The surface that this nanobody covered on its target, a thioredoxin H-type 2-like protein from the PACMAD clade, spanned two helices, several strands and the loops beside them. It combined a leucine-rich hydrophobic patch with polar and acidic side chains. All structures and binding effects described here were computed, and none was measured.

Target sequence: MTDVVMTISTTTDLERELNKSDKLIVLEFMAPWSEPCKVMKEPYRRIARARKDRVNFYTLNVDKFKDLAEEAGVEALPMYVLLKNDDVIDMVVGVRRHELENAIKNNI

Starting nanobody: QVQLQESGGGLVQAGGSLRLSCAASGNISNLRINGWYRQAPGKEREFVAGIRGILIDYADSVKGRFTISRDNAKNTVYLQMNSLKPEDTAVYYCAARRGGSVEPYWGQGTQVTVSS

In silico complex, binder last:
């Protein structure tokens, strides 16, 4: 198992994962058809592998989670939402690997 | 010591509406009310709606009928339940967590009964 990013396919799985631990959570809103999402796919996995002991990493297909994406204000992909202590504490939009790394580092 | 207090339950006919409230009292430092769950007789407690900042999600069975909201000033979370069905009959619980802990706090529950 080399993929440390879990794909969330249902609301039930999302709720379970959000309640599972008190670690920092990163949720990626993405779509398979999005070129920026394709560009960020390996960088995101690399970040996840480096931080797997302190952070839980997830990915969500916005076409399967339209209401959630709309409520979260997702207007461009990929969008990364950082959660800690049941609150959204930061967001990073687009192909911005270093900004995502810094946001994670600053919230561990 | 933390207490979560649900209110707003009751008996209502199918198609009707109820609004539930959940308020926290006591030592509420770093405590966040993050959702609603329900439990029908003989069934396991199931997720209804969650709210974590801008992230709001619903169980499929209630999408479009229920709305969760939060008043941060009052540390109170609401569940507006519209178009109620007999299948919505259950005890409704709110849940909260304290930062740094995975152990949830539960309210005592409020009964919602939907008759045909």
């Amino acid at each position: 198992m080399t993929d440390v990013v879990m794909t969330i396919s249902t609301t039930t799985d999302l709720e379970r994962e959000l309640n599972k631990s008190d670690k920092l959570i990163v949720l990626e809103f993405m779509a398979p058809w999005s070129e920026p999402c394709k560009v960020m796919k390996e960088p995101y996995r690399r970040i996840a592998r480096a931080r797997k002991d302190r952070v839980n990493f997830y990915t969500l297909n916005v076409d399967k989670f339209k209401d959630l994406a709309e409520e979260a204000g997702v207007e461009a992909l990929p969008m990364y939402v950082l959660l800690k202590n049941d609150d959204v504490i930061d967001m990073v939009v687009g192909v911005r690997r270093h900004e995502l790394e810094n946001a994670i580092k600053n919230n561990i | 010591q933390v207490q979560l207090q649900e209110s707003g339950g009751g008996l209502v006919q199918a198609g009707g509406s109820l609004r539930l409230s959940c308020a926290a009292s006591g030592n509420i430092s770093n405590l966040r009310i993050n959702g609603w769950y329900r439990q029908a007789p003989g069934k396991e407690r199931e997720f209804v709606a969650g709210i974590r900042g801008i992230l709001i999600d619903y169980a499929d069975s209630v999408k479009g009928r229920f709305t969760i909201s939060r008043d941060n000033a009052k540390n109170t979370v609401y569940l507006q339940m519209n178009s109620l069905k007999p299948e919505d009959t259950a005890v409704y619980y709110c849940a909260a967590r304290r930062g740094g802990s995975v152990e949830p706090y539960w309210g005592q529950g409020t009964q919602v009964t939907v008759s045909s």

Residues are numbered sequentially along each chain, not by an antibody scheme. In the starting model, CDR1 met the target's Asp86 and Asp87, CDR2 reached from Thr11 across the hydrophobic patch, and CDR3 lay along Asn19, Ser21, Asn85 and Asp86. Each variant carried one binder swap and was compared with the template, the best design up to that point.

Binding to the target was modelled for the R52Q variant, and the result was a large loss relative to the template. In CDR2, Arg52 had formed salt bridges with the target's Glu15 and Asp86, hydrogen-bonded to Asn19 and rested against Leu18 and Leu83. The shorter, neutral glutamine gave no reliable pose, suggesting that charge and reach mattered here.

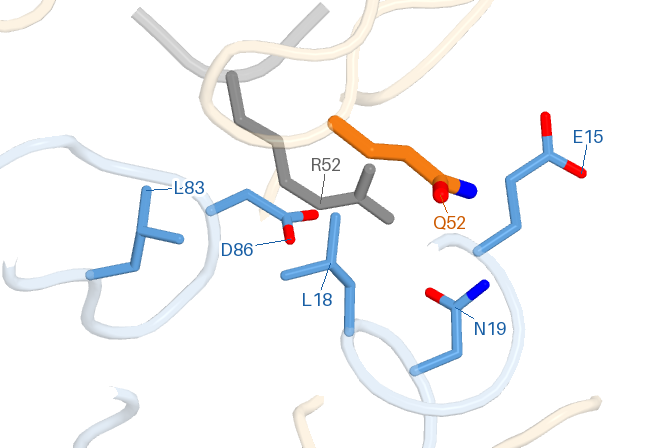
R52Q is shown with the old side chain in gray, the new one in orange, and target residues Glu15, Leu18, Asn19, Leu83 and Asp86 in blue. These views use one predicted model apiece and draw its polar contacts as dashes; some don't hold up in repeat predictions, and the text doesn't count them.

Once P104R was introduced, the predicted interaction strengthened. Pro104 in CDR3 had made no lasting contact, whereas arginine reached the target's Asn19. A long, positive side chain plausibly suited this acidic surface, and the variant became the template.

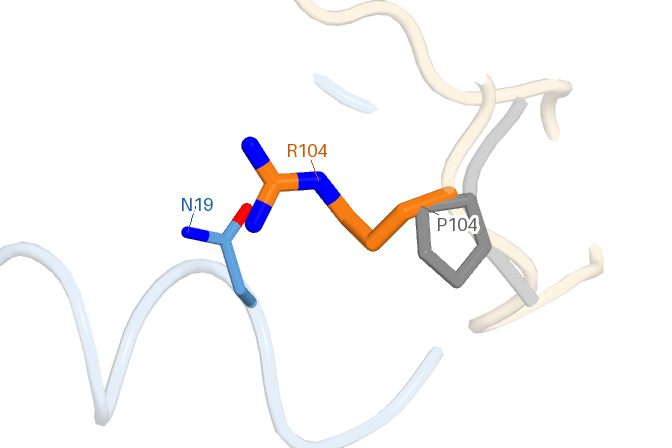
P104R is shown beside the target's Asn19.

For R52Q, repeated on the new template, predicted binding went sharply downward. Arg52 had held the same contacts, including the salt bridges to the target's Glu15 and Asp86, and glutamine again left the binder without a dependable placement. The binder's new Arg104 evidently could not compensate.

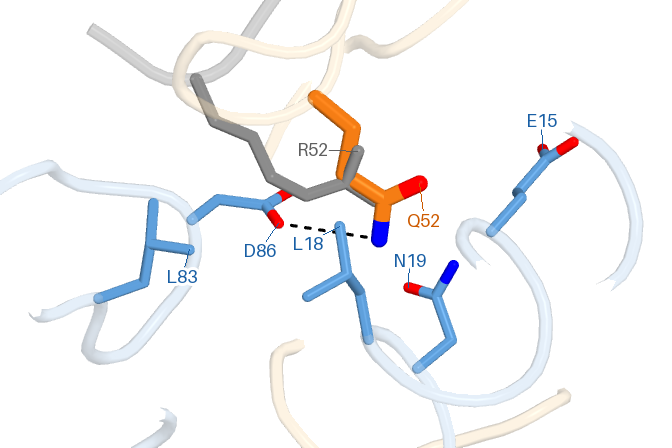
R52Q is shown among target residues Glu15, Leu18, Asn19, Leu83 and Asp86.

Variant N34R was predicted to be strongly affinity-lowering. In CDR1, Asn34's hydrogen bond to the target's Asp86 became a salt bridge, but the binder's Arg32, Arg52 and Arg97 lost packing against the target's Asp87, Leu83 and Asn19, respectively. Another arginine probably crowded those already gathered there.

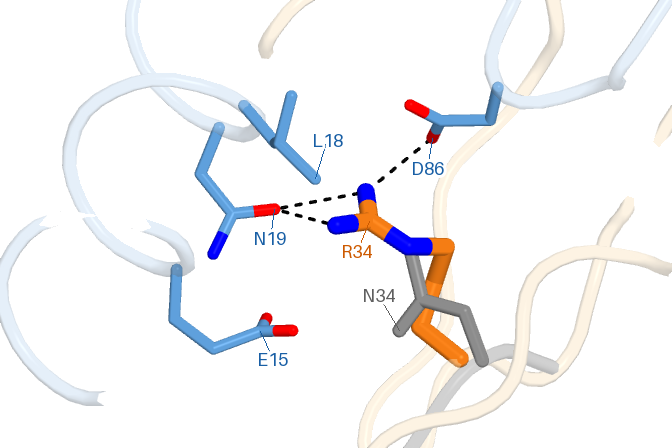
N34R is shown with target residues Glu15, Leu18, Asn19 and Asp86.

Versus the template, D57R was predicted to bind worse. Asp57 in CDR2 had touched the target's Thr11 and sat near the like-charged Glu15. Arginine paired with that glutamate and extended to the target's Leu14, Leu18 and Leu68. These contacts looked favorable and did not explain the loss, though placing a charge among leucines may have been costly.

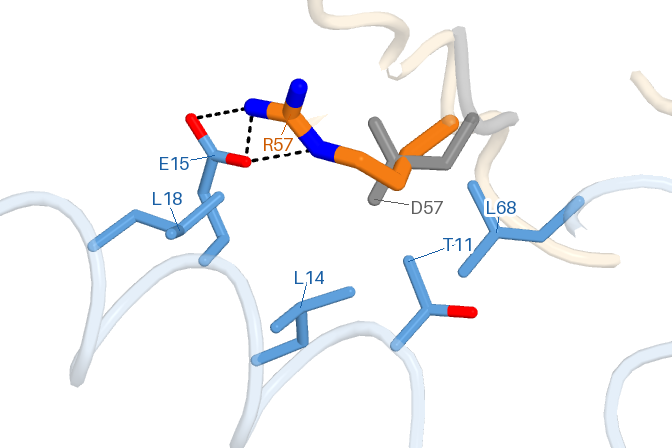
D57R is shown with target residues Thr11, Leu14, Glu15, Leu18 and Leu68.

When binding was computed for L55V, the result was a gain over the template. Leu55 in CDR2 had contacted the target's Phe29, Leu68, Leu83 and Val88, while valine met Leu27 and Leu83. The binder's Tyr37 also gained a hydrogen bond to the target's Glu15, so the smaller side chain may have let the interface settle differently. The swap joined P104R in the template.

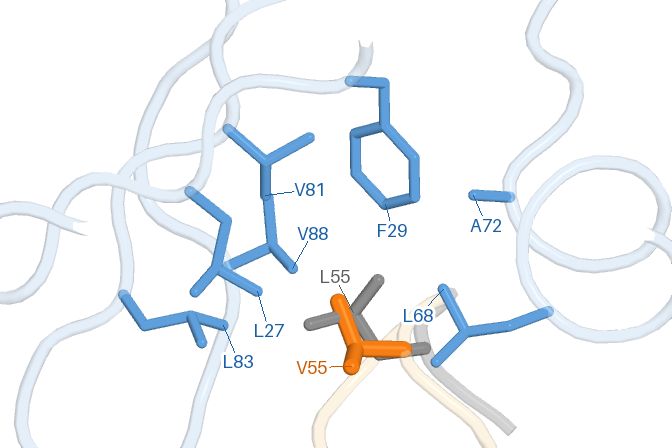
L55V is shown among target residues including Leu27, Phe29, Leu68, Leu83 and Val88.

With I54L in place, the modelled interaction weakened greatly. Ile54 in CDR2 had leaned on the target's Ala72, and the leucine variant could not be placed with confidence. As the two side chains are the same size, their different branching was a possible cause.

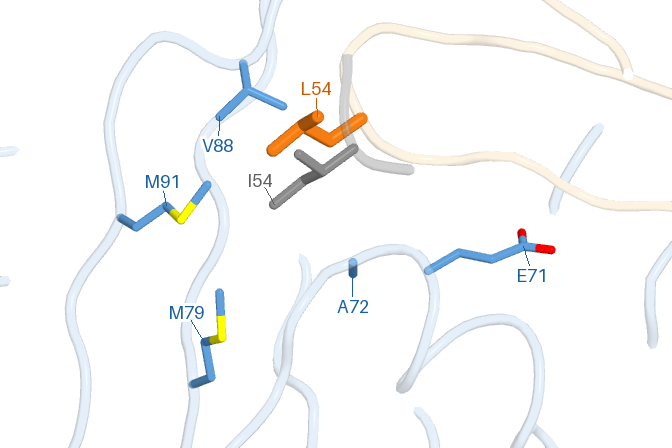
I54L is shown with target residues Glu71, Ala72, Met79, Val88 and Met91.

For R32H, the direction of predicted binding was downward. This CDR1 swap traded a salt bridge with the target's Asp87 for a hydrogen bond to the backbone of Asn85. At the target's Asp86, the binder also lost Asn34's packing and Arg97's salt bridge, and these indirect losses may have been the greater cost.

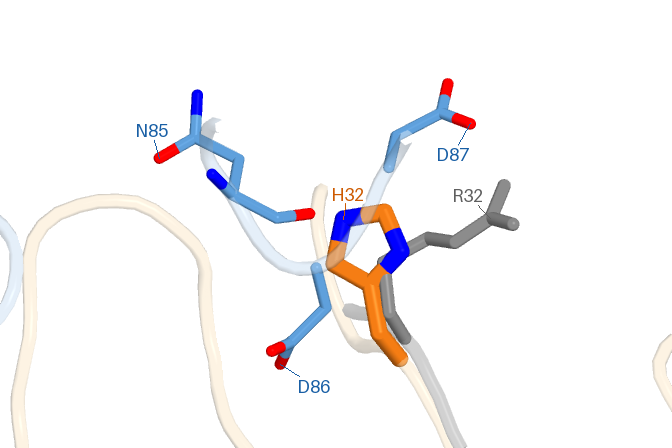
R32H is shown beside target residues Asn85, Asp86 and Asp87.

Variant G53T was computed to be severely affinity-lowering. Gly53 in CDR2 had only grazed the target's Asp86, Asp87 and Val88, yet threonine yielded no trustworthy complex. There may have been no room for a side chain, or the loop may have needed glycine's backbone freedom.

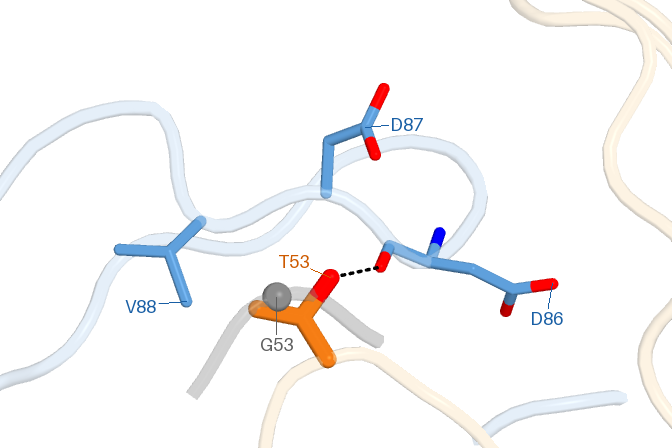
G53T is shown beside target residues Asp86, Asp87 and Val88.

Compared with the template, R97K was expected to bind worse. Lysine at this CDR3 position kept the hydrogen bonds to the target's backbone at Asn19 and Ser21 but lost the salt bridge to Asp86. Arginine's broad guanidinium group seemed better able to serve both sites at once.

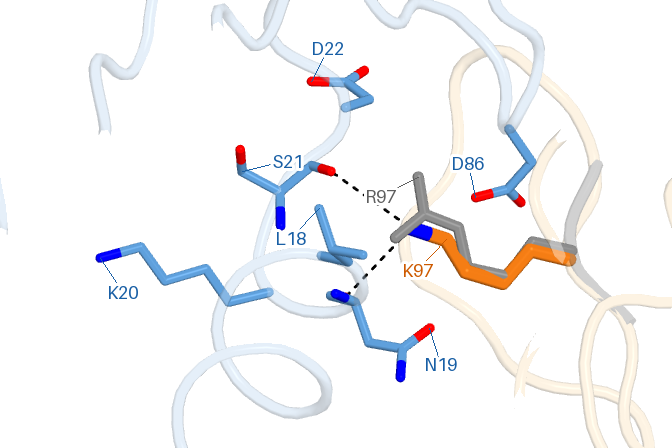
R97K is shown with the target's Leu18 through Asp22 and Asp86.

Binding was next modelled for D57K, and the result was a large loss. Asp57 had lain against the target's Thr11 and Leu14, and lysine left no convincing pose. As with arginine, a long, positive side chain appeared ill-suited to the edge of the hydrophobic patch.

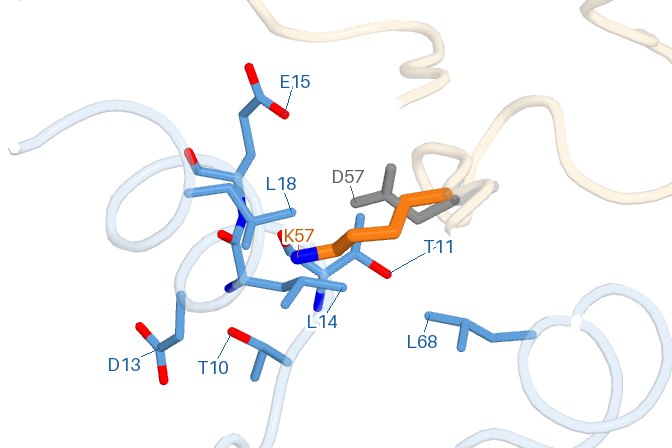
D57K, laid onto the earlier design's pose, is shown with target residues including Thr11, Leu14, Glu15, Leu18 and Leu68.

Once G99K was introduced, the predicted interaction became much weaker. Gly99 in CDR3 had just brushed the target's Asn85. Lysine packed against that residue, but the binder's Arg32 and Asn34 lost their packing with the target's Asp86, suggesting that the added bulk disturbed CDR1.

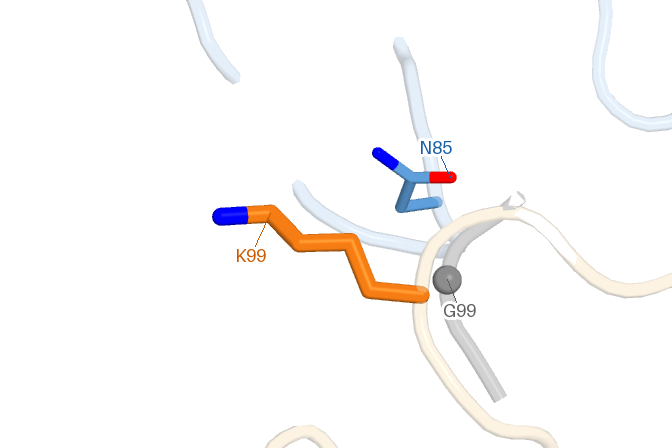
G99K is shown beside the target's Asn85.

For D57F, predicted binding moved upward. Where aspartate had touched the target's Thr11 and Leu14, phenylalanine also covered Glu15, Leu18 and Leu68. Arginine had reached the same residues, so the advantage probably lay in covering the leucines with an uncharged ring. The swap was carried forward with L55V and P104R.

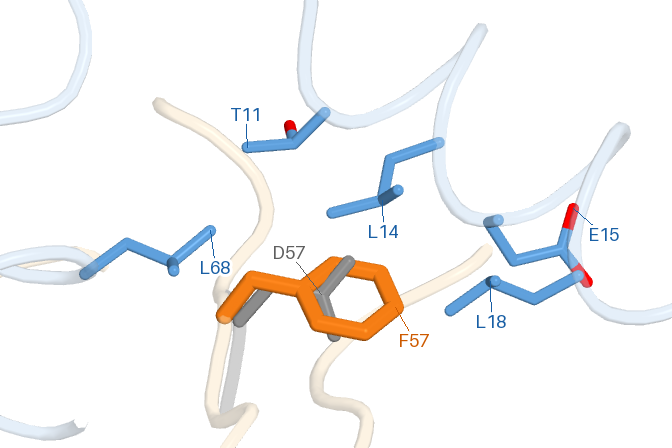
D57F is shown with target residues Thr11, Leu14, Glu15, Leu18 and Leu68.

Variant I56R was predicted to be strongly affinity-lowering. Ile56 in CDR2 had rested on the target's Glu71, and arginine formed a salt bridge with it. However, the binder's Val55 and Phe57 came away from the target's Leu27 and Leu68, which may have outweighed the new charge pair.

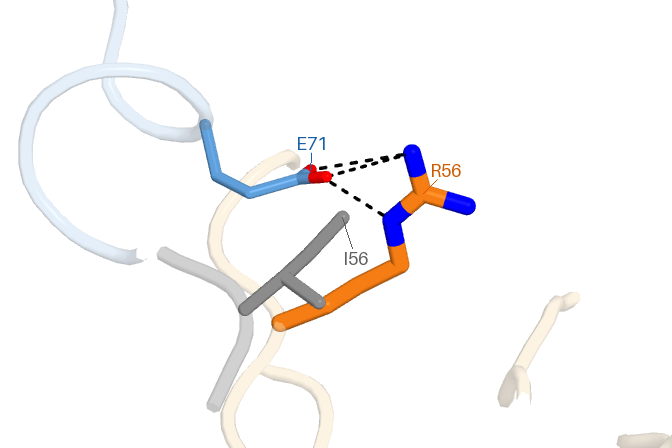
I56R is shown beside the target's Glu71.

Versus the template, I54G was predicted to bind about equally well, and it was not adopted. Side-chain packing against the target's Ala72 gave way to a hydrogen bond between the two backbones. Given the leucine result, this position seemed to tolerate losing its side chain better than having it reshaped.

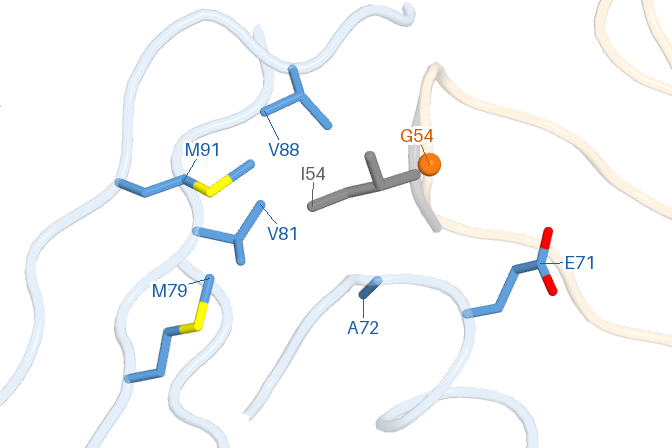
I54G is shown with target residues Glu71, Ala72, Met79, Val81, Val88 and Met91.

Computed binding for V102I showed near parity with the template, which stayed unchanged. Valine and isoleucine at this CDR3 position both touched the target's Ser21, and the extra carbon found no new partner.

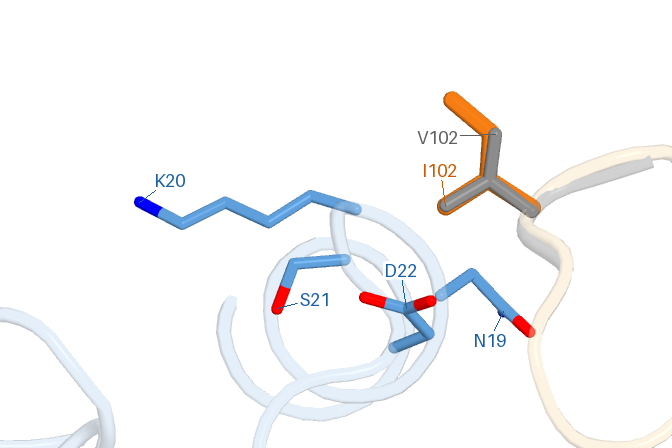
V102I is shown with target residues Asn19, Lys20, Ser21 and Asp22.

After R32V was introduced, the predicted interaction persisted largely unaltered, and the template was retained. Valine gave up the salt bridge to the target's Asp87 but stayed against Asp86. That bridge therefore looked dispensable, supporting the idea that histidine had suffered from disturbing its neighbors.

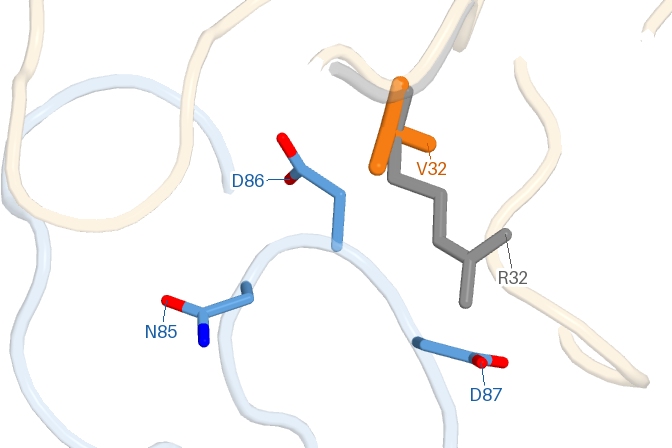
R32V is shown beside target residues Asn85, Asp86 and Asp87.

The best design overall was L55V/D57F/P104R, which had a confidently modelled interface and was predicted to bind far better than the starting nanobody. In its model, Arg104 also formed a salt bridge with the target's Glu15.

Final sequence: QVQLQESGGGLVQAGGSLRLSCAASGNISNLRINGWYRQAPGKEREFVAGIRGIVIFYADSVKGRFTISRDNAKNTVYLQMNSLKPEDTAVYYCAARRGGSVERYWGQGTQVTVSS

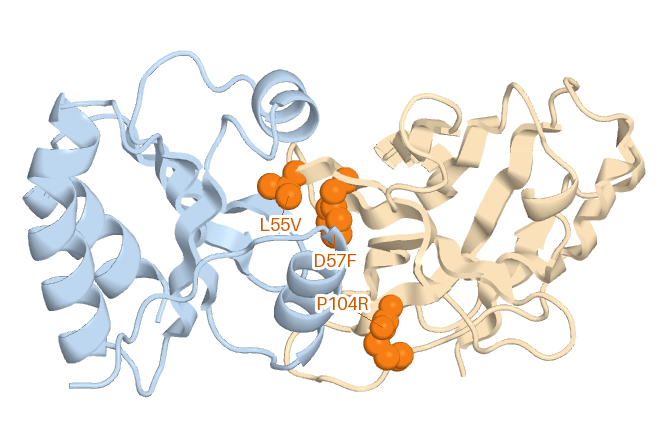
The final complex is shown with the target in pale blue, the binder in pale orange, and the side chains of L55V/D57F/P104R as orange spheres.

The predictions favored a binder that met the target's polar residues with well-placed arginines: Arg52 and Arg97 spanning its Asn19 and Asp86, and Arg104 beside its Glu15 and Asn19. The binder's Asn34 and Tyr37 added hydrogen bonds. Over the target's leucines, the predictions preferred uncharged side chains of fitting size, with a compact valine at binder position 55, isoleucine at 56 and an aromatic ring at 57. Binder positions 32, 54 and 102 allowed some freedom, accepting valine, glycine and isoleucine, respectively.

The predictions disfavored glutamine at binder position 52, lysine at 97, histidine at 32, leucine at 54 and added bulk at Gly53 or Gly99. They also argued against adding positive charge simply because an acidic residue was near: arginine at binder position 34, 56 or 57 made a new salt bridge, yet each lowered predicted binding.